Mutations in a nanobody against archaeal elongation factor 1-beta

The target was elongation factor 1-beta from Candidatus Bathyarchaeota archaeon, possibly a single domain of it. Proteins of this family help elongation factor 1-alpha exchange its bound nucleotide. The binder was a nanobody of 124 residues, and both chains were numbered sequentially from their first residue. All structures and binding outcomes described here were computed by a prediction model; none was measured.

Target sequence: MRILGGICMGRVMATIRVFPSTTEEDLNLLVESIDAKLPSEARLYTYRREPIAFGIEALILEVIVPEETMGEVLDRVEEAIRSVEGVSEVEVILTRRV
Starting nanobody sequence: QVQLVESGGGLVQTGDSLRLSCAASGRTDSIYVMGWFRQAPGKERELVAAIIWSIDITYYADFAKGRFTISRDNAKNMLYLRMSSLKPEDTAVYYCAAYATTVSNGVYKSTTYWGQGTQVTVSS

Here is the predicted structure of the unmutated complex.
């Protein structure tokens, strides 16, 4: 738990699946583009590749957001990710308090 | 426990169009991804196109972009490949494939099912 200005600041880790538009998409560059568009309240903690089938890979992002505003911030995170060229779809898989 | 049957192959001329069909049956509710592969004599089987079944996202190999279209009919459990501007290099056996994921007795299981293939021959 982090404290700022005498208030307890809870954090949530959101696990987000991102489907790229093509199999040739450079996933490292795609992550950089996503990270650049995240709202200031959100922080990309880490990412990994998720093999699906037939040589198709998705991105799994771990994104930290404030617990108090999680709903609004995650909506903006999803919208930001969908706006990135090379992204076909976005799914929030789960959230957990950290 | 997924059965796939391809149809629609044949002998065509360079520049022609052809539509392949794949009928899926059995545990079709377990299908996560479907796709078309092809194998020419002396070559390895290669992906042509794939579709994420639930969210209708499509992927294409470079040689297929702009010429081939993968599509589905969920009500009929049908997968299609419309091929246009065909070239002799497209001559191959075309296979329908389904990647299915199930949970049985608490064990996660993924299996790829294949059709028997349909021959496409493109003459000059």
């Amino acid at each position: 738990m982090r404290i700022l200005g005498g208030i307890c600041m809870g954090r949530v880790m959101a696990t987000i699946r991102v489907f790229p538009s093509t199999t040739e998409e450079d996933l490292n560059l795609l992550v950089e583009s996503i990270d650049a568009k995240l709202p200031s309240e959100a922080r990309l903690y880490t990412y990994r590749r998720e093999p699906i089938a037939f040589g198709i890979e998705a991105l799994i992002l771990e994104v930290i957001v404030p617990e108090e505003t999680m709903g609004e911030v995650l909506d903006r995170v999803e919208e930001a990710i969908r706006s990135v060229e090379g992204v076909s779809e976005v799914e929030v898989i789960l959230t957990r308090r950290v | 426990q997924v059965q796939l049957v391809e149809s629609g192959g044949g002998l065509v001329q360079t520049g022609d169009s052809l539509r392949l069909s794949c009928a899926a049956s059995g545990r079709t509710d377990s299908i996560y991804v479907m796709g078309w592969f092809r194998q020419a004599p002396g070559k390895e089987r290669e992906l042509v196109a794939a579709i994420i079944w639930s969210i209708d996202i499509t992927y294409y190999a470079d040689f297929a972009k702009g010429r081939f279209t993968i599509s589905r009919d969920n009500a009929k459990n049908m997968l299609y490949l419309r091929m246009s501007s065909l070239k002799p290099e497209d001559t191959a056996v075309y296979y329908c494939a389904a990647y299915a994921t199930t949970v049985s007795n608490g064990v996660y299981k993924s299996t790829t099912y294949w059709g028997q293939g349909t021959q496409v021959t493109v003459s000059s």

The site on the target combined strand residues (Arg17, Phe19, Pro20, Ile52, Ala53, Ile56, Ser88, Glu89 and Glu91) with loop residues (Ser21 to Glu24, and Phe54). It was therefore largely hydrophobic, with acidic side chains around it. In the starting model, the binder's Ile55 and Ile57 covered target Phe19, while its Val33, Phe37, Ala97, Tyr99 and Thr112 surrounded target Phe54. Binder Tyr32 lay against target Ile52. Binder Tyr59 hydrogen-bonded through its side chain to the backbone of Pro20 and touched Ser21, Thr22, Thr23 and Ile56. Binder Asp62 sat near target Glu24, a pairing of like charges. Each mutant below was compared with the current lead, which at the outset was this starting design.

1. The mutation was valine 103 to isoleucine, in CDR3. Put simply, it was predicted to make the binder hold the target about as tightly as before, and the lead was kept. Neither side chain had a steady contact with the target, which probably explains why one extra methylene group mattered so little.

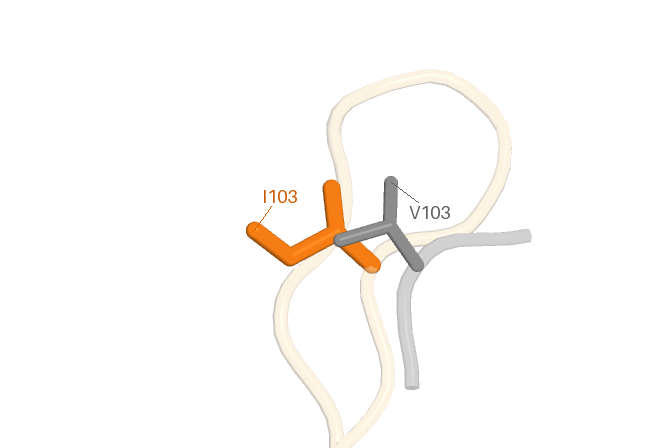
Close-up of valine 103 to isoleucine, with the old side chain in gray and the new one in orange; no target residue (blue) is close enough to be drawn. In every panel, a dashed line is a polar contact in that particular model; some don't hold up in repeat predictions, and the text doesn't count them.

2. The mutation was isoleucine 55 to threonine, in CDR2. It was predicted to be strongly unfavorable for binding, and the lead was kept. Ile55 had rested on target Phe19; Thr55 lost that contact and only grazed Glu89 and Glu91. New contacts from Leu47 to Phe54 and from Tyr99 to Ile52 did not make up for this. The likely reason is that a smaller, more polar side chain covered Phe19 poorly.

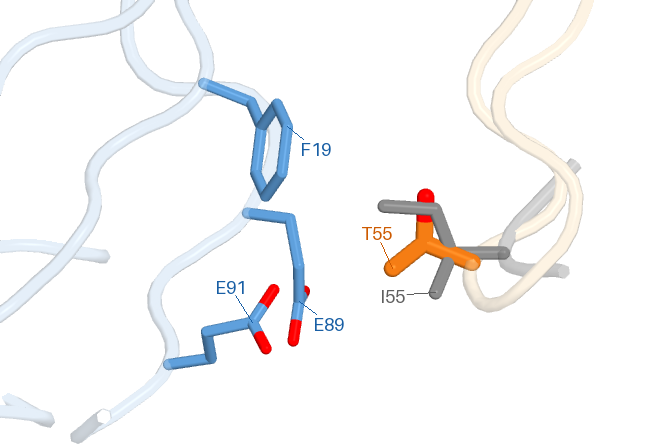
Close-up of isoleucine 55 to threonine, with target residues Phe19, Glu89 and Glu91.

3. The mutation was isoleucine 57 to histidine, in CDR2. The mutant was predicted to associate with the target far less readily than the current lead, which was retained. Ile57 had touched Phe19 and Glu89, whereas the model could not place His57 with confidence. A more polar ring was perhaps a poor substitute for an aliphatic chain beside Phe19.

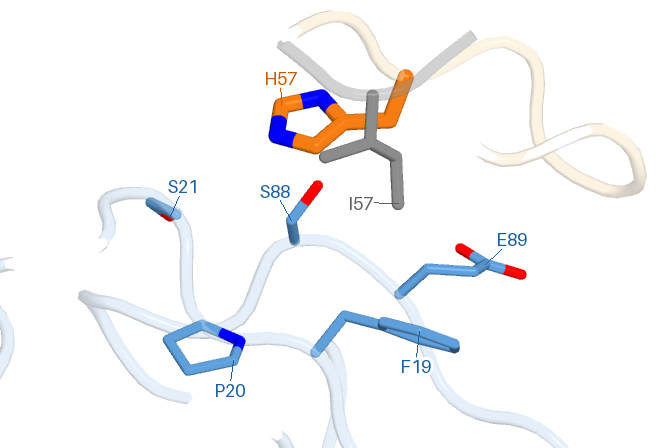
Close-up of isoleucine 57 to histidine, with target residues Phe19, Pro20, Ser21, Ser88 and Glu89.

4. The mutation was tyrosine 59 to valine, at the end of CDR2. Put simply, it was predicted to make the binder hold the target less tightly, so the lead stood. Val59 still touched Thr22 and Ile56 but lost the hydrogen bond to the Pro20 backbone and the contacts with Ser21 and Thr23. Leu47 gained contacts with Phe54 and Ile56, and the backbone of Tyr60 bonded to that of Thr23. The loss of the tyrosine's hydroxyl and ring probably outweighed these gains.

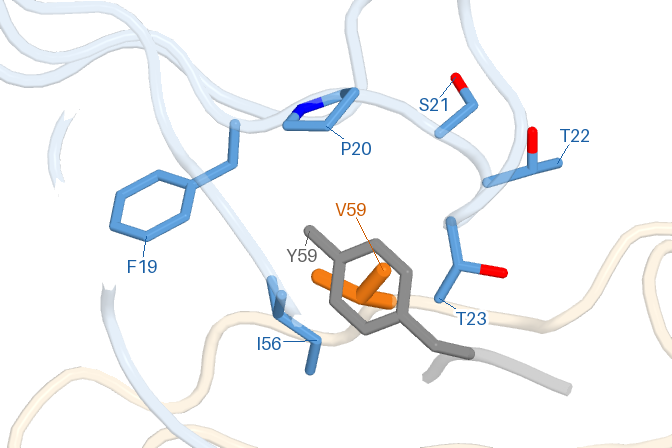
Close-up of tyrosine 59 to valine, with target residues Phe19, Pro20, Ser21, Thr22, Thr23 and Ile56.

5. Two mutations were made together in CDR1: valine 33 to isoleucine and methionine 34 to phenylalanine. The pair was predicted to be strongly unfavorable for binding, and the lead was kept. Ile33 retained the contacts with Ala53 and Phe54 and added Ile52, while residue 34 remained at the margin of Phe54 either way. The contacts therefore do not explain the result, and the two mutations cannot be separated.

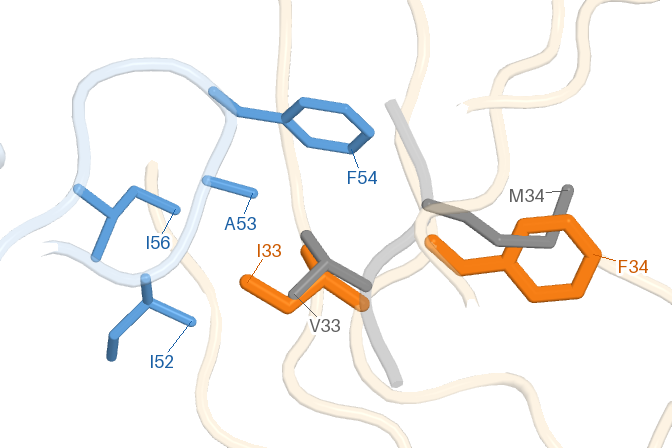
Close-up of the mutant with valine 33 to isoleucine and methionine 34 to phenylalanine, with target residues Ile52, Ala53, Phe54 and Ile56.

6. Alanine 50 to valine, in CDR2, was combined with threonine 112 to isoleucine, in CDR3. This mutant was predicted to associate less readily than the current lead, which was retained. Val50 made fuller contact with Phe54 and Ile56 than Ala50 had, and Ile112 still touched Phe54. On contacts alone the mutant should have gained, so the result remains unexplained; added bulk may have strained the packing.

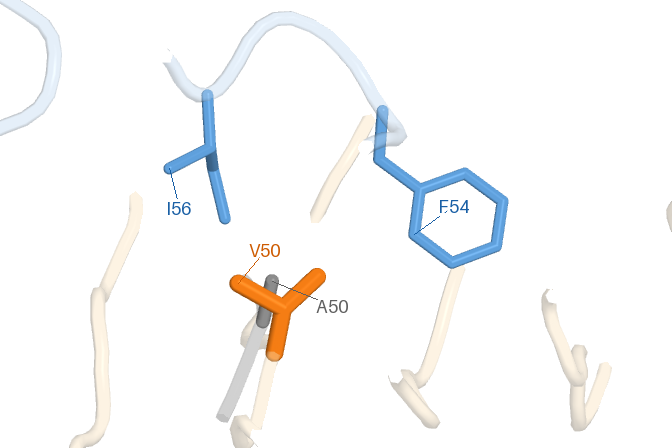
Close-up of alanine 50 to valine, with target residues Phe54 and Ile56.

7. The mutation was isoleucine 55 to phenylalanine. Put simply, it was predicted to make the binder hold the target more tightly, and this mutant became the current lead. Phe55 kept the contact with Phe19 and added Glu89 and Glu91. Elsewhere, binder Ile52 now touched target Ile56, and the side chain of Tyr99 hydrogen-bonded to the backbone of target Ile52. A larger aromatic side chain probably covered Phe19 and its surroundings more fully.

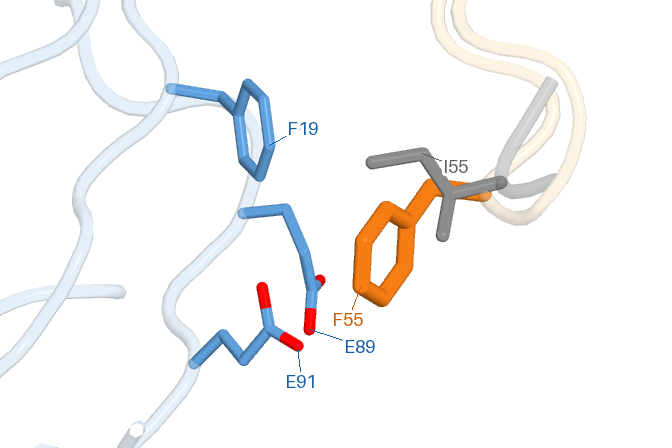
Close-up of isoleucine 55 to phenylalanine, with target residues Phe19, Glu89 and Glu91.

8. Tyrosine 32 to phenylalanine was combined with isoleucine 57 to leucine. The pair was predicted to be unfavorable for binding, and the lead with Phe55 was kept. Phe32 stayed against target Ile52. Leu57 still touched Phe19 and Ser88 but lost Glu89. That small loss may have contributed, although the pair does not show which mutation was responsible.

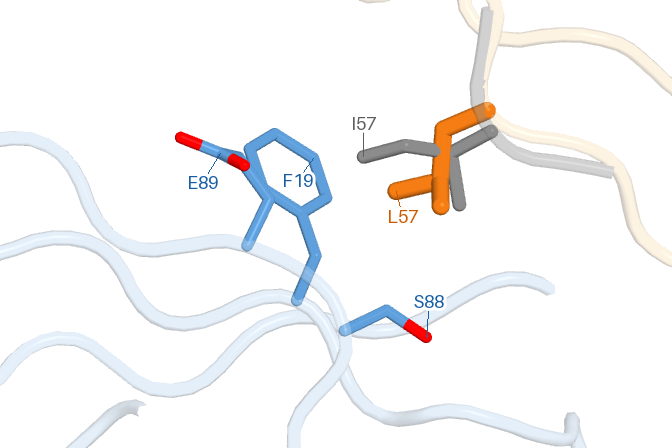
Close-up of isoleucine 57 to leucine, with target residues Phe19, Ser88 and Glu89.

9. The mutation was tyrosine 32 to valine, in CDR1. The mutant was predicted to associate far less readily than the current lead, which was retained. Tyr32 had lain against Ile52, but the model gave no reliable position for Val32. The smaller side chain probably reached Ile52 less well.

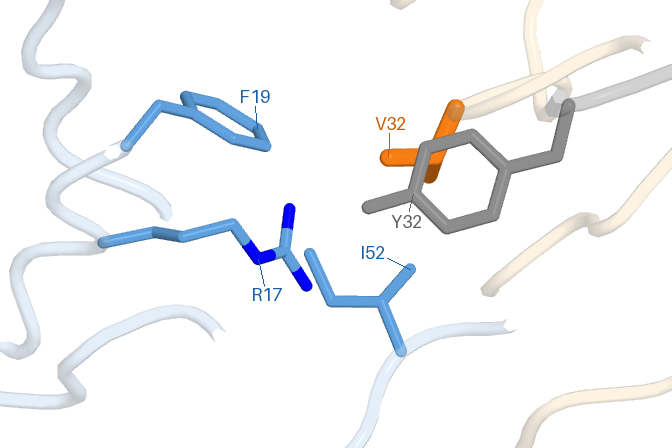
Close-up of tyrosine 32 to valine, with target residues Arg17, Phe19 and Ile52.

10. Serine 54 to lysine, in CDR2, was combined with tyrosine 99 to histidine, in CDR3. Put simply, the pair was predicted to make the binder hold the target more tightly, and the mutant became the current lead. Ser54 had no steady contact, whereas Lys54 formed a salt bridge with target Glu91. His99 kept Ala53 and Phe54 but lost the hydrogen bond to the Ile52 backbone. The new pairing of opposite charges is a plausible source of the gain, though the mutations were not tested apart.

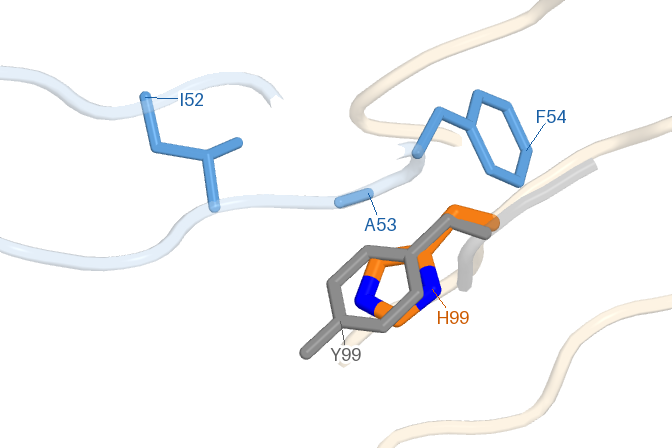
Close-up of tyrosine 99 to histidine, with target residues Ile52, Ala53 and Phe54.

11. The mutation was tyrosine 59 to glycine. It was predicted to be strongly unfavorable for binding, and the lead was kept. Without a side chain, residue 59 lost its hydrogen bond to Pro20 and nearly all its packing, leaving only a marginal contact with Thr23. Ala50 moved into contact with Phe54 and Ile56, evidently too little to fill the gap.

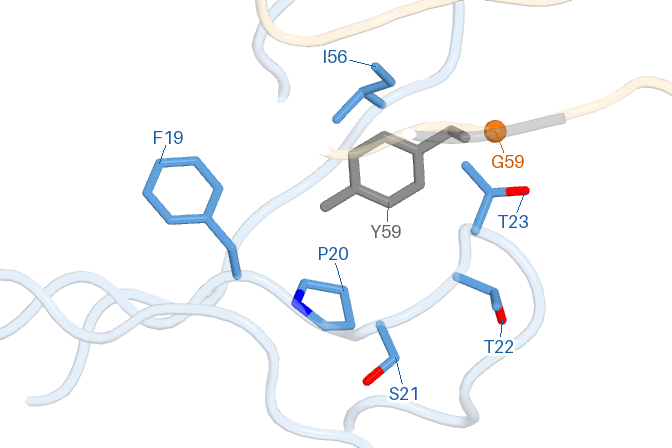
Close-up of tyrosine 59 to glycine, with target residues Phe19, Pro20, Ser21, Thr22, Thr23 and Ile56.

12. Tyrosine 32 to valine was combined with valine 103 to isoleucine. This mutant was predicted to associate about as readily as the current lead, which was retained. Val32 made only marginal contact with Ile52, and residue 103 again had no steady contact. The contacts do not explain why valine 32 was tolerated here but not in mutant 9; the lead had since gained Lys54 and His99, so the background may matter.

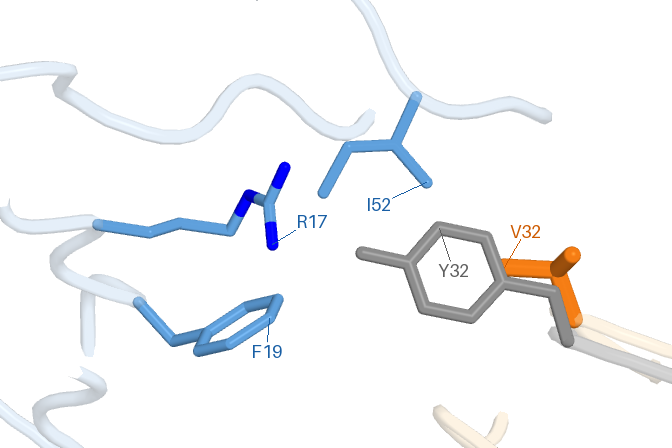
Close-up of tyrosine 32 to valine in this mutant, with target residues Arg17, Phe19 and Ile52.

13. Tyrosine 32 to methionine was combined with tyrosine 59 to tryptophan. Put simply, the pair was predicted to make the binder hold the target much less tightly, and the lead was kept. Met32 lost Ile52. Trp59 touched Pro20, Ser21, Thr22, Thr23 and Ile56 but lacked the hydrogen bond to the Pro20 backbone, and Thr112 lost Phe54. Those losses probably counted for more than the larger ring, but the two mutations cannot be judged separately.

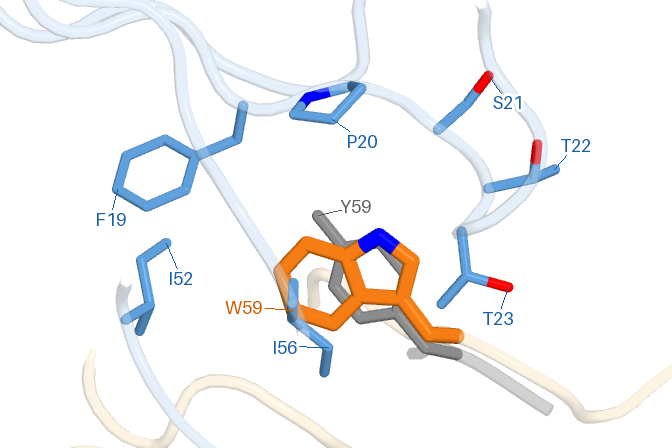
Close-up of tyrosine 59 to tryptophan, with target residues Phe19, Pro20, Ser21, Thr22, Thr23, Ile52 and Ile56.

14. Histidine 99 to phenylalanine was combined with tyrosine 108 to glutamate, both in CDR3. The pair was predicted to be favorable for binding, and the mutant became the current lead. Phe99 touched the same residues as His99, Ala53 and Phe54, while residue 108 had no steady contact before or after. A less polar ring may have suited Phe54 better, but the contribution of Glu108 is unknown.

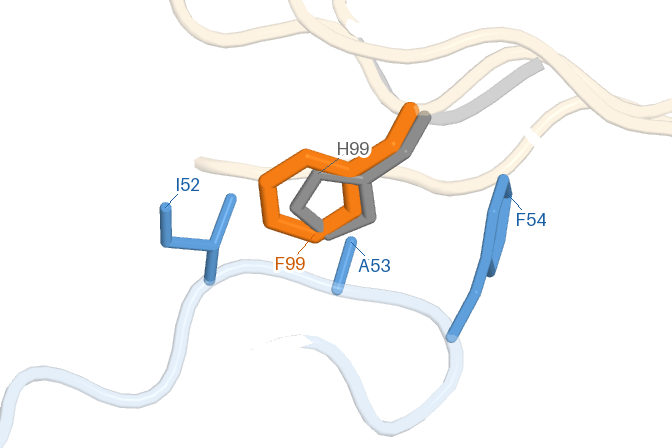
Close-up of histidine 99 to phenylalanine, with target residues Ile52, Ala53 and Phe54.

15. Isoleucine 52 to serine was combined with tyrosine 59 to arginine, both in CDR2. This mutant was predicted to associate far less readily than the current lead, which was retained. Ser52 lost Phe19 and only grazed Ile56. Arg59 touched Thr23 and Gly55 and hydrogen-bonded to the Gly55 backbone, but gave up the bond to Pro20. New hydrogen bonds from Tyr32 to Arg17 and Glu91 did not compensate. Lost hydrophobic cover is a likely cause, shared between the two positions.

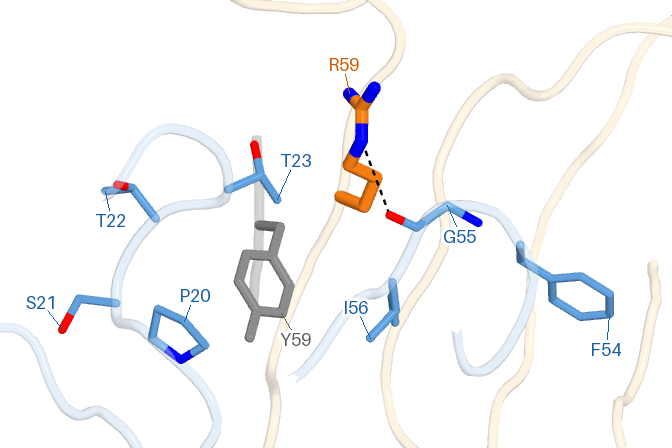
Close-up of tyrosine 59 to arginine, with target residues Pro20, Ser21, Thr22, Thr23, Phe54, Gly55 and Ile56.

16. Glycine 35 to aspartate, in CDR1, was combined with phenylalanine 55 to threonine. Put simply, the pair was predicted to make the binder hold the target much less tightly, and the lead was kept. Phe55 had covered Phe19, Glu89 and Glu91; the model placed neither new side chain with confidence. Loss of the aromatic ring probably contributed, as threonine 55 had also fared badly alone, but the share due to Asp35 is unknown.

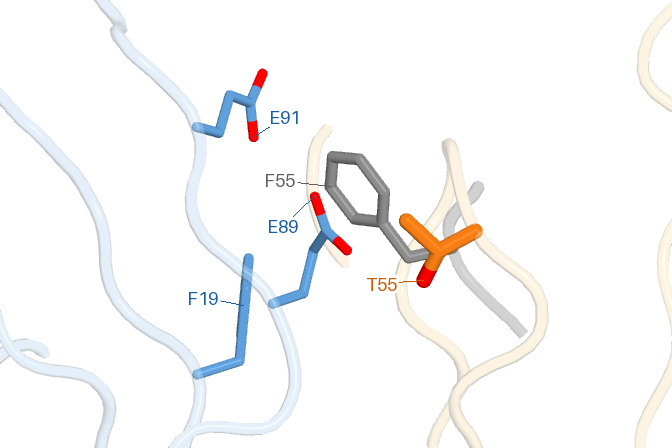
Close-up of phenylalanine 55 to threonine, with target residues Phe19, Glu89 and Glu91.

The overall best design was therefore mutant 14. It carried Lys54, Phe55, Phe99 and Glu108, and was predicted to bind far better than the starting nanobody.

Final nanobody sequence: QVQLVESGGGLVQTGDSLRLSCAASGRTDSIYVMGWFRQAPGKERELVAAIIWKFDITYYADFAKGRFTISRDNAKNMLYLRMSSLKPEDTAVYYCAAFATTVSNGVEKSTTYWGQGTQVTVSS

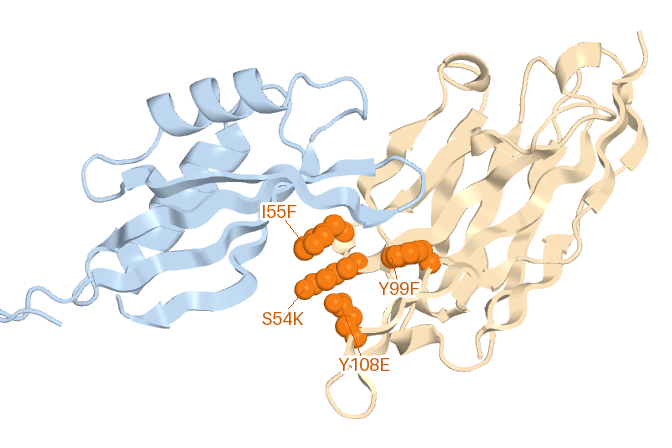
The whole final complex, with the target in pale blue, the binder in pale orange and the side chains that differ from the start as orange spheres.

What this target wants from a binder, as far as the predictions show, is hydrophobic cover with a few well-placed polar contacts. Over target Phe19, they favored a large aromatic side chain at position 55 and disfavored threonine; isoleucine at 57 was preferred to histidine, and probably to leucine. At 59, tyrosine served best, combining packing with a hydrogen bond to Pro20. Valine and glycine were worse there, as were tryptophan and arginine in combination with other mutations.

Around target Phe54, the final design placed Phe99 among smaller residues. Enlarging positions 33 and 34, or 50 and 112, was unfavorable in each pair, so extra bulk there is best avoided. Near target Glu91, a lysine at 54 looked useful, though it was never tested alone. Serine at 52 and aspartate at 35 appeared only in poor combinations and remain doubtful. Tyrosine 32 is a sensible choice against Ile52, but its importance seemed to depend on the rest of the design. Position 103, which had no steady contact, offered little to gain.